The target is the anti-sigma factor antagonist from Peptococcus.

Target sequence: MASYCVKNYDGYVEVILEGDITLEQSFDFKEDIKKRIQELHIYNVMVDLEKVSFIDSSGLGMLISFYKEINEKQGQIVFFNVQEYVRKLLKLVNLDKIFSVLPDRPAALSALKETE

Starting binder: QSLPEIVRKKRRLRRIIDKAVRKVYLGENDEDGEGGLSVEEMSPEERIAYWFEFADLQDEYDEVMKELRALQ

Folding the sequences together gives this model.
């Protein structure tokens, strides 16, 4: 079963995704997560994909939607703990060329702090 | 917009999204003589643009879904 969590930290937000991110989940996740980030007005975002083993096209669309909104607000979004299947998928569709994908949480946190 | 118009818009967007899913994510082409590029023929820049366009379509579908929920 898929789930999400949004954690508010000092100066950044962590979005934790879990499970298979498919069409049915990505509609509700996208709306809820976007609303939470907008309410917090924090556009330094890191997305934890450690527990995501599968993403379909709608899940990719959700990630792109986050990327676009954060960039429109002149913030920064990074992704980390990406499993091999999802990493290969991002490379196959060339999103690895625009997404900031980092190996772990310390690296993701360092990337966000470097731009402040 | 009336409810029937919103439902028709939802159905139309869903068909476009499903078609785009098969083309970009699964590598399938939906065209036999007049279509656009296959995924394998796209440059990296074209693939990225296609994905951004796909995300816009999904955002539009989500707005239609919000309209439907508000009427119900």
């Amino acid at each position: 079963m898929a789930s999400y969590c949004v954690k508010n930290y000092d100066g950044y937000v962590e979005v934790i995704l879990e499970g298979d991110i498919t069409l049915e989940q990505s509609f509700d996740f996208k709306e809820d997560i976007k609303k939470r980030i907008q309410e917090l007005h924090i556009y330094n975002v890191m997305v934890d994909l450690e527990k995501v083993s599968f993403i379909d096209s709608s899940g990719l669309g959700m990630l792109i939607s986050f990327y676009k909104e954060i960039n429109e607000k002149q913030g920064q979004i990074v992704f980390f703990n990406v499993q091999e299947y999802v990493r290969k998928l991002l490379k196959l569709v060339n999103l690895d060329k625009i997404f900031s994908v980092l190996p772990d949480r310390p690296a993701a946190l360092s990337a966000l702090k470097e731009t402040e | 917009q009336s409810l029937p118009e919103i439902v028709r818009k939802k159905r139309r967007l869903r068909r476009i999204i499903d078609k785009a899913v098969r083309k970009v994510y699964l590598g399938e082409n939906d065209e036999d003589g007049e279509g656009g590029l296959s995924v394998e023929e796209m440059s990296p820049e074209e693939r990225i643009a296609y994905w951004f366009e796909f995300a816009d379509l999904q955002d539009e579908y989500d707005e239609v879904m919000k309209e439907l929920r508000a009427l119900q």

Every structure and verdict here comes from prediction, and no affinity has been measured.

With lysine 10 to leucine and arginine 47 to isoleucine in the binder, predicted binding is better. Position 10, in the first helix, stays off the target. In the second helix, Arg47 hydrogen-bonds to the target's Asn94, whereas Ile47 rests against Asn94, Lys97 and Ile98. A nonpolar side chain may suit that partly greasy patch, but the pose also shifts, and neither replacement is tested alone. Both enter the incumbent, the best design so far.

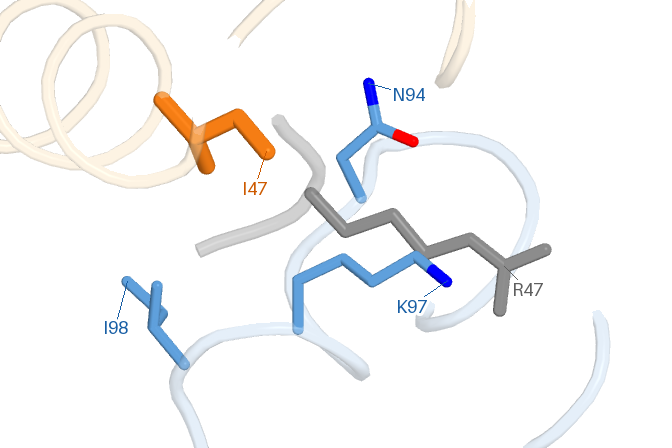
Arginine 47 to isoleucine beside the target's Asn94, Lys97 and Ile98, with the old side chain gray, the new one orange and target residues blue. The close-ups each come from a single predicted structure, whose polar contacts are dashed; the discussion ignores those that don't recur across predictions.

Next comes a mutant with isoleucine 17 to threonine, aspartate 18 to glutamate and alanine 20 to proline, and its modeled binding is weaker than the incumbent's. Thr17 only grazes the target's Ser57, Glu18 loses the hydrogen bond to that serine, and Pro20 leaves the target's Leu92. Proline, lacking a backbone NH, may also strain the first helix.

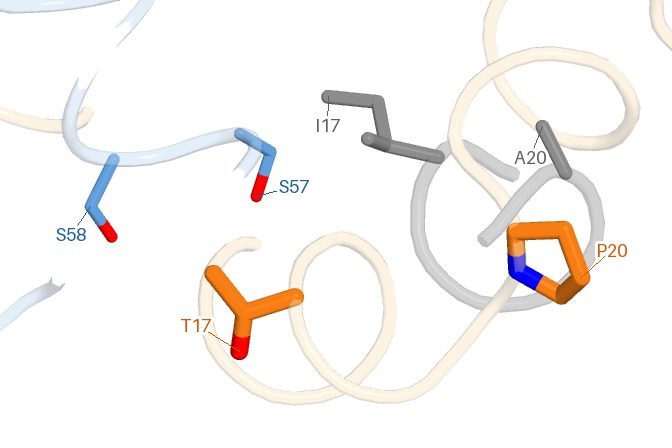
Isoleucine 17 to threonine and alanine 20 to proline, with the target's Ser57 and Ser58.

Per the model, tyrosine 25 to isoleucine probably impairs recognition of the target. The binder's Tyr25 lies against the target's Phe54, while Ile25 finds no lasting partner. A short, branched side chain seems a poor substitute for a ring here.

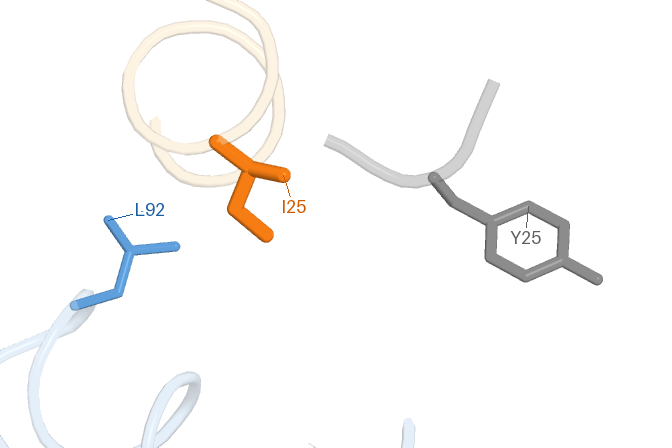
Tyrosine 25 to isoleucine, with the target's Leu92.

When aspartate 18 to serine and tyrosine 25 to phenylalanine are modeled together, the complex is about as stable as before. Ser18 gives up the hydrogen bond to the target's Ser57, while Phe25 keeps the target's Phe54 and adds Tyr85, Val86 and Leu89. The ring may matter more than its hydroxyl, though a gain could be masking a loss. The incumbent stays.

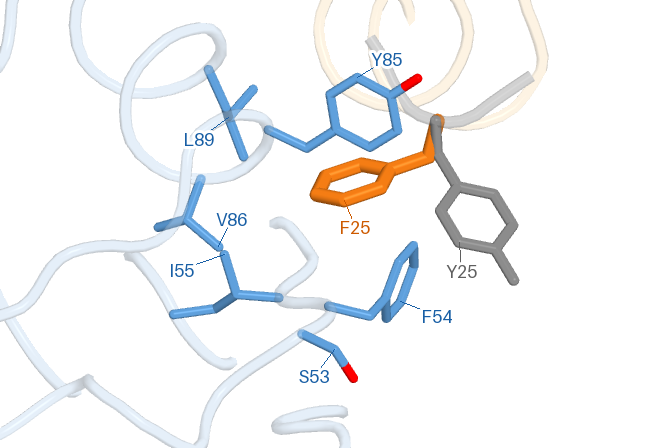
Tyrosine 25 to phenylalanine among the target's Ser53, Phe54, Ile55, Tyr85, Val86 and Leu89.

Under isoleucine 17 to phenylalanine, predicted binding improves. Its own contacts do not explain why, since Phe17 touches the target's Ser57 less than Ile17 does. The effect may be indirect: the binder's Asp18 gains a hydrogen bond to the backbone of that serine and its Val39 meets the target's Leu92, although other contacts lapse. Phe17 joins the incumbent.

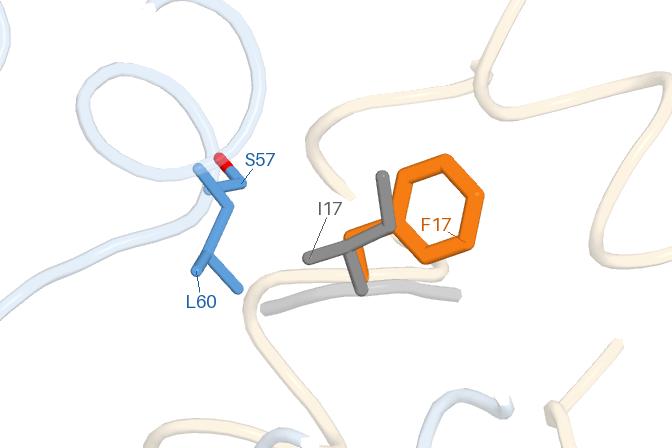
Isoleucine 17 to phenylalanine near the target's Ser57 and Leu60.

The mutant with phenylalanine 54 to methionine and alanine 55 to tyrosine is predicted to bind far more weakly, and the model cannot place it reliably. In the incumbent's second helix, Phe54 covers the target's Ser57, Ser58 and Gly61, and Ala55 sits against its Ile64. Either losing a flat ring or crowding a snug site could be responsible.

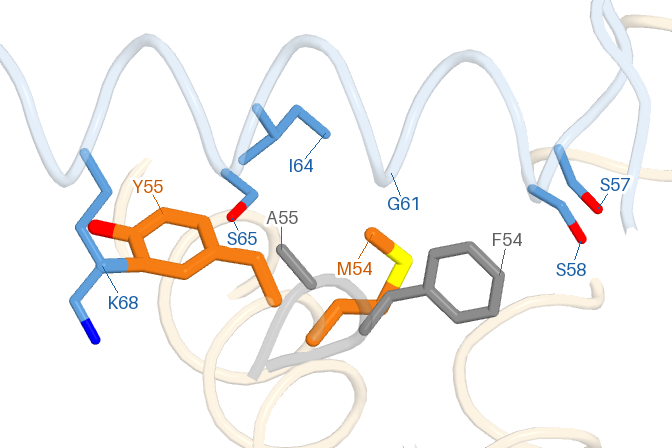
Phenylalanine 54 to methionine and alanine 55 to tyrosine, facing the target's Ser57, Ser58, Gly61, Ile64, Ser65 and Lys68.

Arginine 14 to lysine, isoleucine 16 to lysine and arginine 69 to lysine probably impair recognition severely, again leaving no trustworthy pose. In the incumbent, Arg14 brushes the target's Leu23, Ser57 and Ser58, Ile16 makes no lasting contact, and Arg69 leans on the target's Phe27. These light contacts do not account for so large a drop.

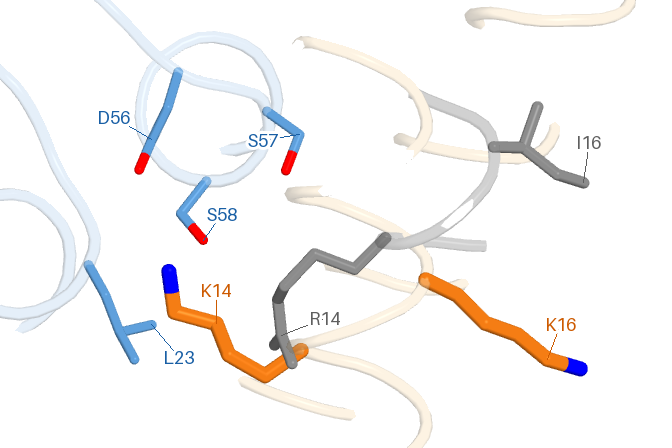
Arginine 14 to lysine and isoleucine 16 to lysine, overlaid on the earlier pose near the target's Leu23, Asp56, Ser57 and Ser58.

Modeling phenylalanine 17 to isoleucine, leucine 37 to glutamate and glutamate 41 to asparagine destabilizes the complex. The binder's loop positions 37 and 41 stay clear of the target. Ile17 settles back onto the target's Ser57, and the binder's Asp18 loses its backbone hydrogen bond there. This fits the earlier preference for Phe17, though the loop replacements may contribute.

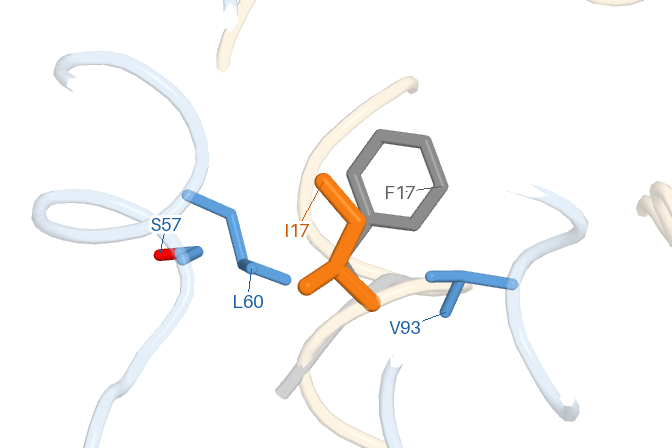
Phenylalanine 17 to isoleucine, with the target's Ser57, Leu60 and Val93.

With arginine 14 to histidine, alanine 55 to tryptophan and lysine 66 to arginine, predicted binding is far worse. His14 hydrogen-bonds to the target's Ser57, and Arg66 preserves the salt bridge to its Glu31. Trp55 spreads from the target's Ile64 onto Tyr67 and Lys68, while the binder's Phe52 loses Ile64 and Tyr67. The bulky newcomer plausibly displaces a useful neighbor.

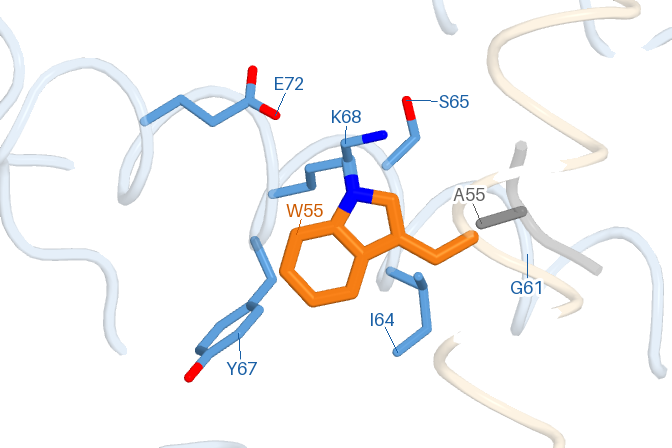
Alanine 55 to tryptophan beside the target's Gly61, Ile64, Ser65, Tyr67, Lys68 and Glu72.

For alanine 20 to phenylalanine with aspartate 56 to glutamate, computed binding falls far below the incumbent's. Glu56 retains the salt bridge to the target's Lys68, and Phe20 extends from the target's Leu92 to Val93. However, the binder's Tyr25 loses the target's Ser53, and its Val39 loses Leu92. Extra bulk may be unseating the surrounding residues.

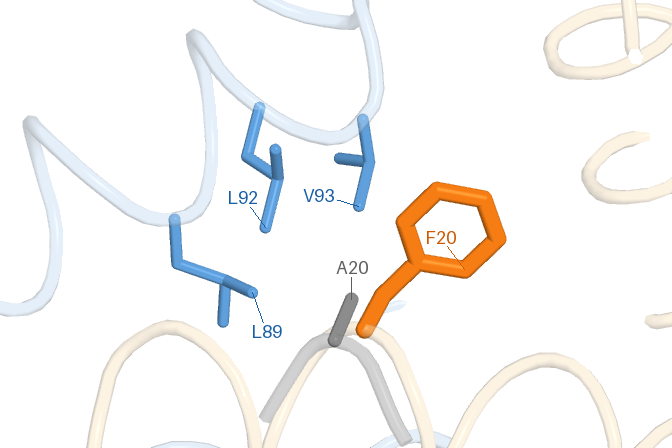
Alanine 20 to phenylalanine near the target's Leu89, Leu92 and Val93.

According to the model, valine 24 to methionine, methionine 65 to arginine and arginine 69 to lysine probably do great harm to recognition. The binder's Val24 nestles among the target's Tyr85, Lys88 and Leu89, but Met24 reaches only Lys88 and Leu92. Arg65 gains a salt bridge to the target's Glu24 and touches its Phe27, which Lys69 hardly reaches. The binder's Asp18 also lets go of the target's Ser57, so a disturbed first helix may outweigh the new charge pair.

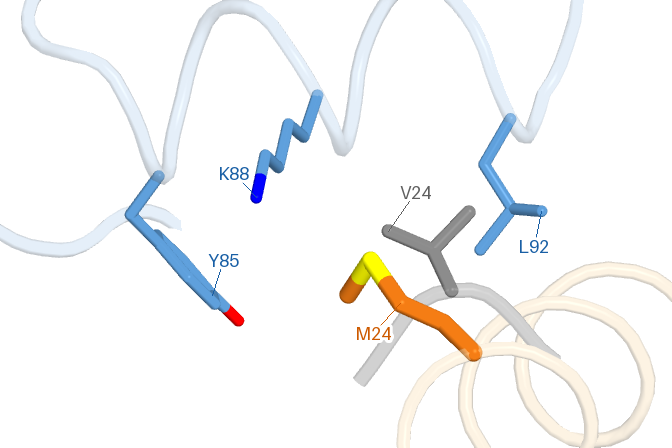
Valine 24 to methionine, with the target's Tyr85, Lys88 and Leu92.

When arginine 14 to phenylalanine and phenylalanine 17 to methionine are modeled, the complex is strongly destabilized. Both touch more than their predecessors: Phe14 lies on the target's Ser57 and Ser58, and Met17 on its Ser57, Leu60 and Val93. Yet the binder's Asp18 loses its backbone hydrogen bond to Ser57. Greasy contact may be a poor trade around these polar serines.

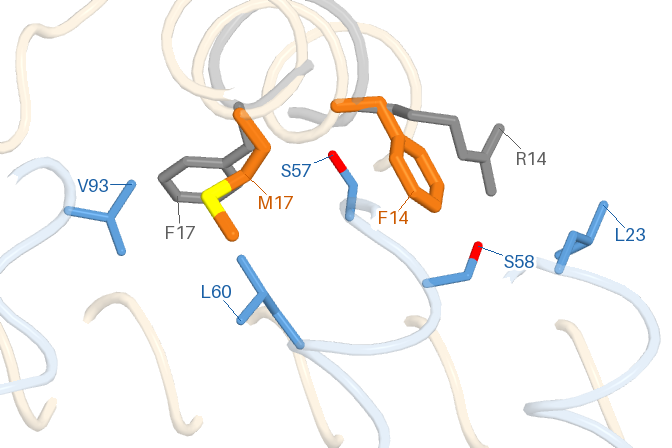
Arginine 14 to phenylalanine and phenylalanine 17 to methionine, by the target's Leu23, Ser57, Ser58, Leu60 and Val93.

Under alanine 20 to phenylalanine and tyrosine 25 to aspartate, predicted binding is much worse. Phe20 again reaches the target's Leu92 and Val93. The incumbent's Tyr25 hydrogen-bonds to the backbone of the target's Ser53 and lies against Ser53, Phe54 and Tyr85, whereas Asp25 manages only a hydrogen bond to Tyr85. A small charged group probably suits this aromatic patch badly, though Phe20 may share the blame.

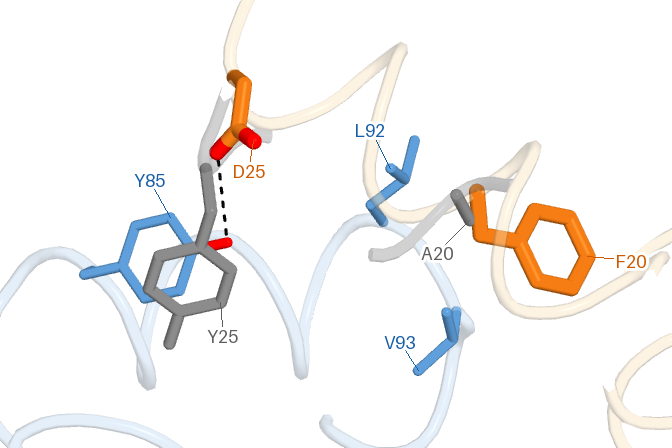
Alanine 20 to phenylalanine and tyrosine 25 to aspartate, with the target's Tyr85, Leu92 and Val93.

The phenylalanine 52 to valine mutant has far weaker modeled binding than the incumbent. The binder's Phe52 spans the target's Ile64, Tyr67, Lys68 and Ile98, and valine keeps only Lys68. This replacement stands alone, making a strong case that the hydrophobic patch needs a large side chain.

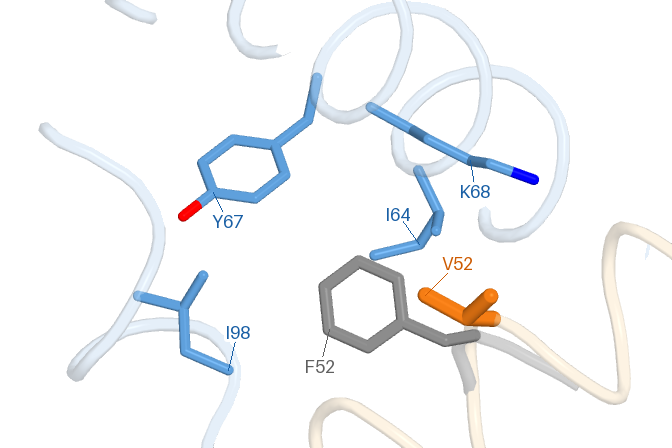
Phenylalanine 52 to valine, facing the target's Ile64, Tyr67, Lys68 and Ile98.

Per the model, arginine 69 to serine probably leaves recognition intact. Serine falls short of the target's Phe27, so arginine's contact there, near the end of the binder's second helix, appears dispensable. The incumbent keeps Arg69.

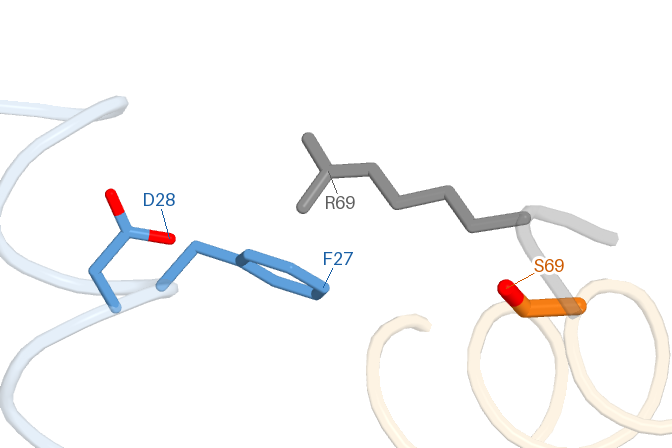
Arginine 69 to serine near the target's Phe27 and Asp28.

Modeling tyrosine 25 to valine with aspartate 59 to tyrosine greatly destabilizes the complex and yields no dependable pose. Besides removing the ring at binder position 25, this mutant discards Asp59's salt bridges to the target's Lys30 and Lys34 and its hydrogen bond to Ser65. Either loss could be costly.

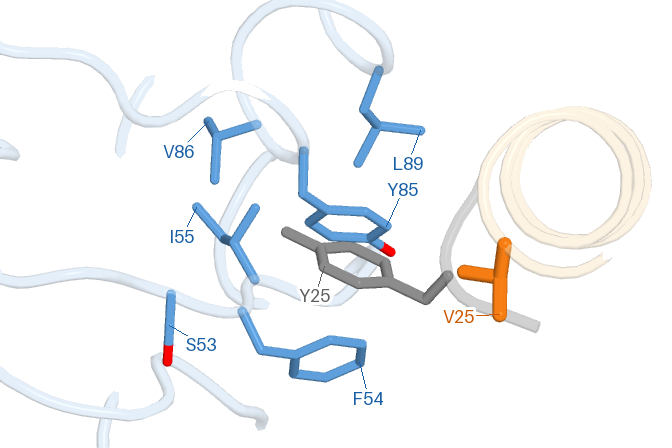
Tyrosine 25 to valine, with the target's Ser53, Phe54, Ile55, Tyr85, Val86 and Leu89.

With arginine 14 to lysine, glycine 36 to glutamate and proline 44 to alanine, predicted binding is better. Lys14 hydrogen-bonds to the target's Ser57 and Ser58, which arginine only skims. Ala44 keeps proline's contact with the target's Lys97 and adds Asn94, while Glu36, in the loop, has no steady partner. Lys14 also appears in an earlier mutant that fares very badly, so context seems to matter, and no single replacement can take the credit. All three are kept.

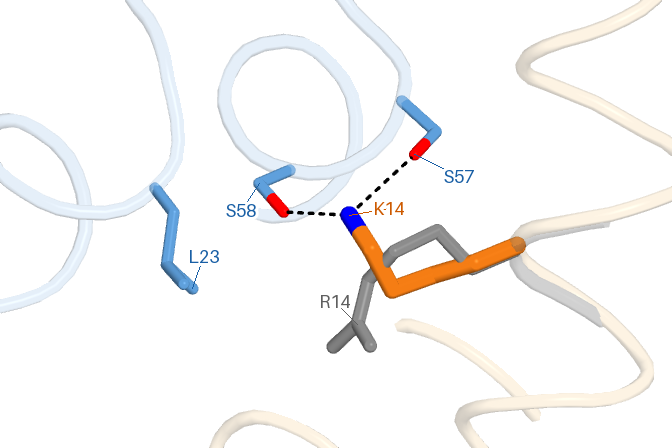
Arginine 14 to lysine beside the target's Leu23, Ser57 and Ser58.

This mutant is the best overall, with a confidently modeled interface and far better predicted binding than the start. It carries Leu10, Lys14, Phe17, Glu36, Ala44 and Ile47.

Final binder: QSLPEIVRKLRRLKRIFDKAVRKVYLGENDEDGEGELSVEEMSAEEIIAYWFEFADLQDEYDEVMKELRALQ

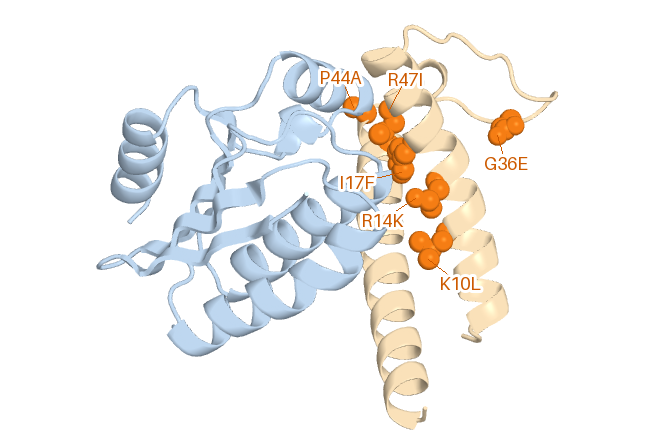
The final complex, with the target pale blue, the binder pale orange and side chains that differ from the start as orange spheres.

For this target, the predictions favor a binder with an aromatic core. The best evidence is for Phe52 on the target's Ile64, Tyr67 and Ile98, and for a ring at binder position 25 against the target's Phe54. Phenylalanine is also preferred at binder position 17, apparently indirectly. The binder's Trp51 and Phe54 cover the surface around the target's Ser57, Leu60 and Gly61, though neither is tested alone.

More tentatively, the models favor compact side chains at binder positions 20, 24 and 55, a nonpolar one at 47, and hydrogen-bonding groups facing the target's Ser57 and Ser58. The best design also pairs its Asp56 with the target's Lys68, its Asp59 and Asp62 with Lys30, and its Lys66 with Glu31. The predictions argue against shrinking the key rings, putting proline within the first helix, or adding bulk that wins contacts at a neighbor's expense.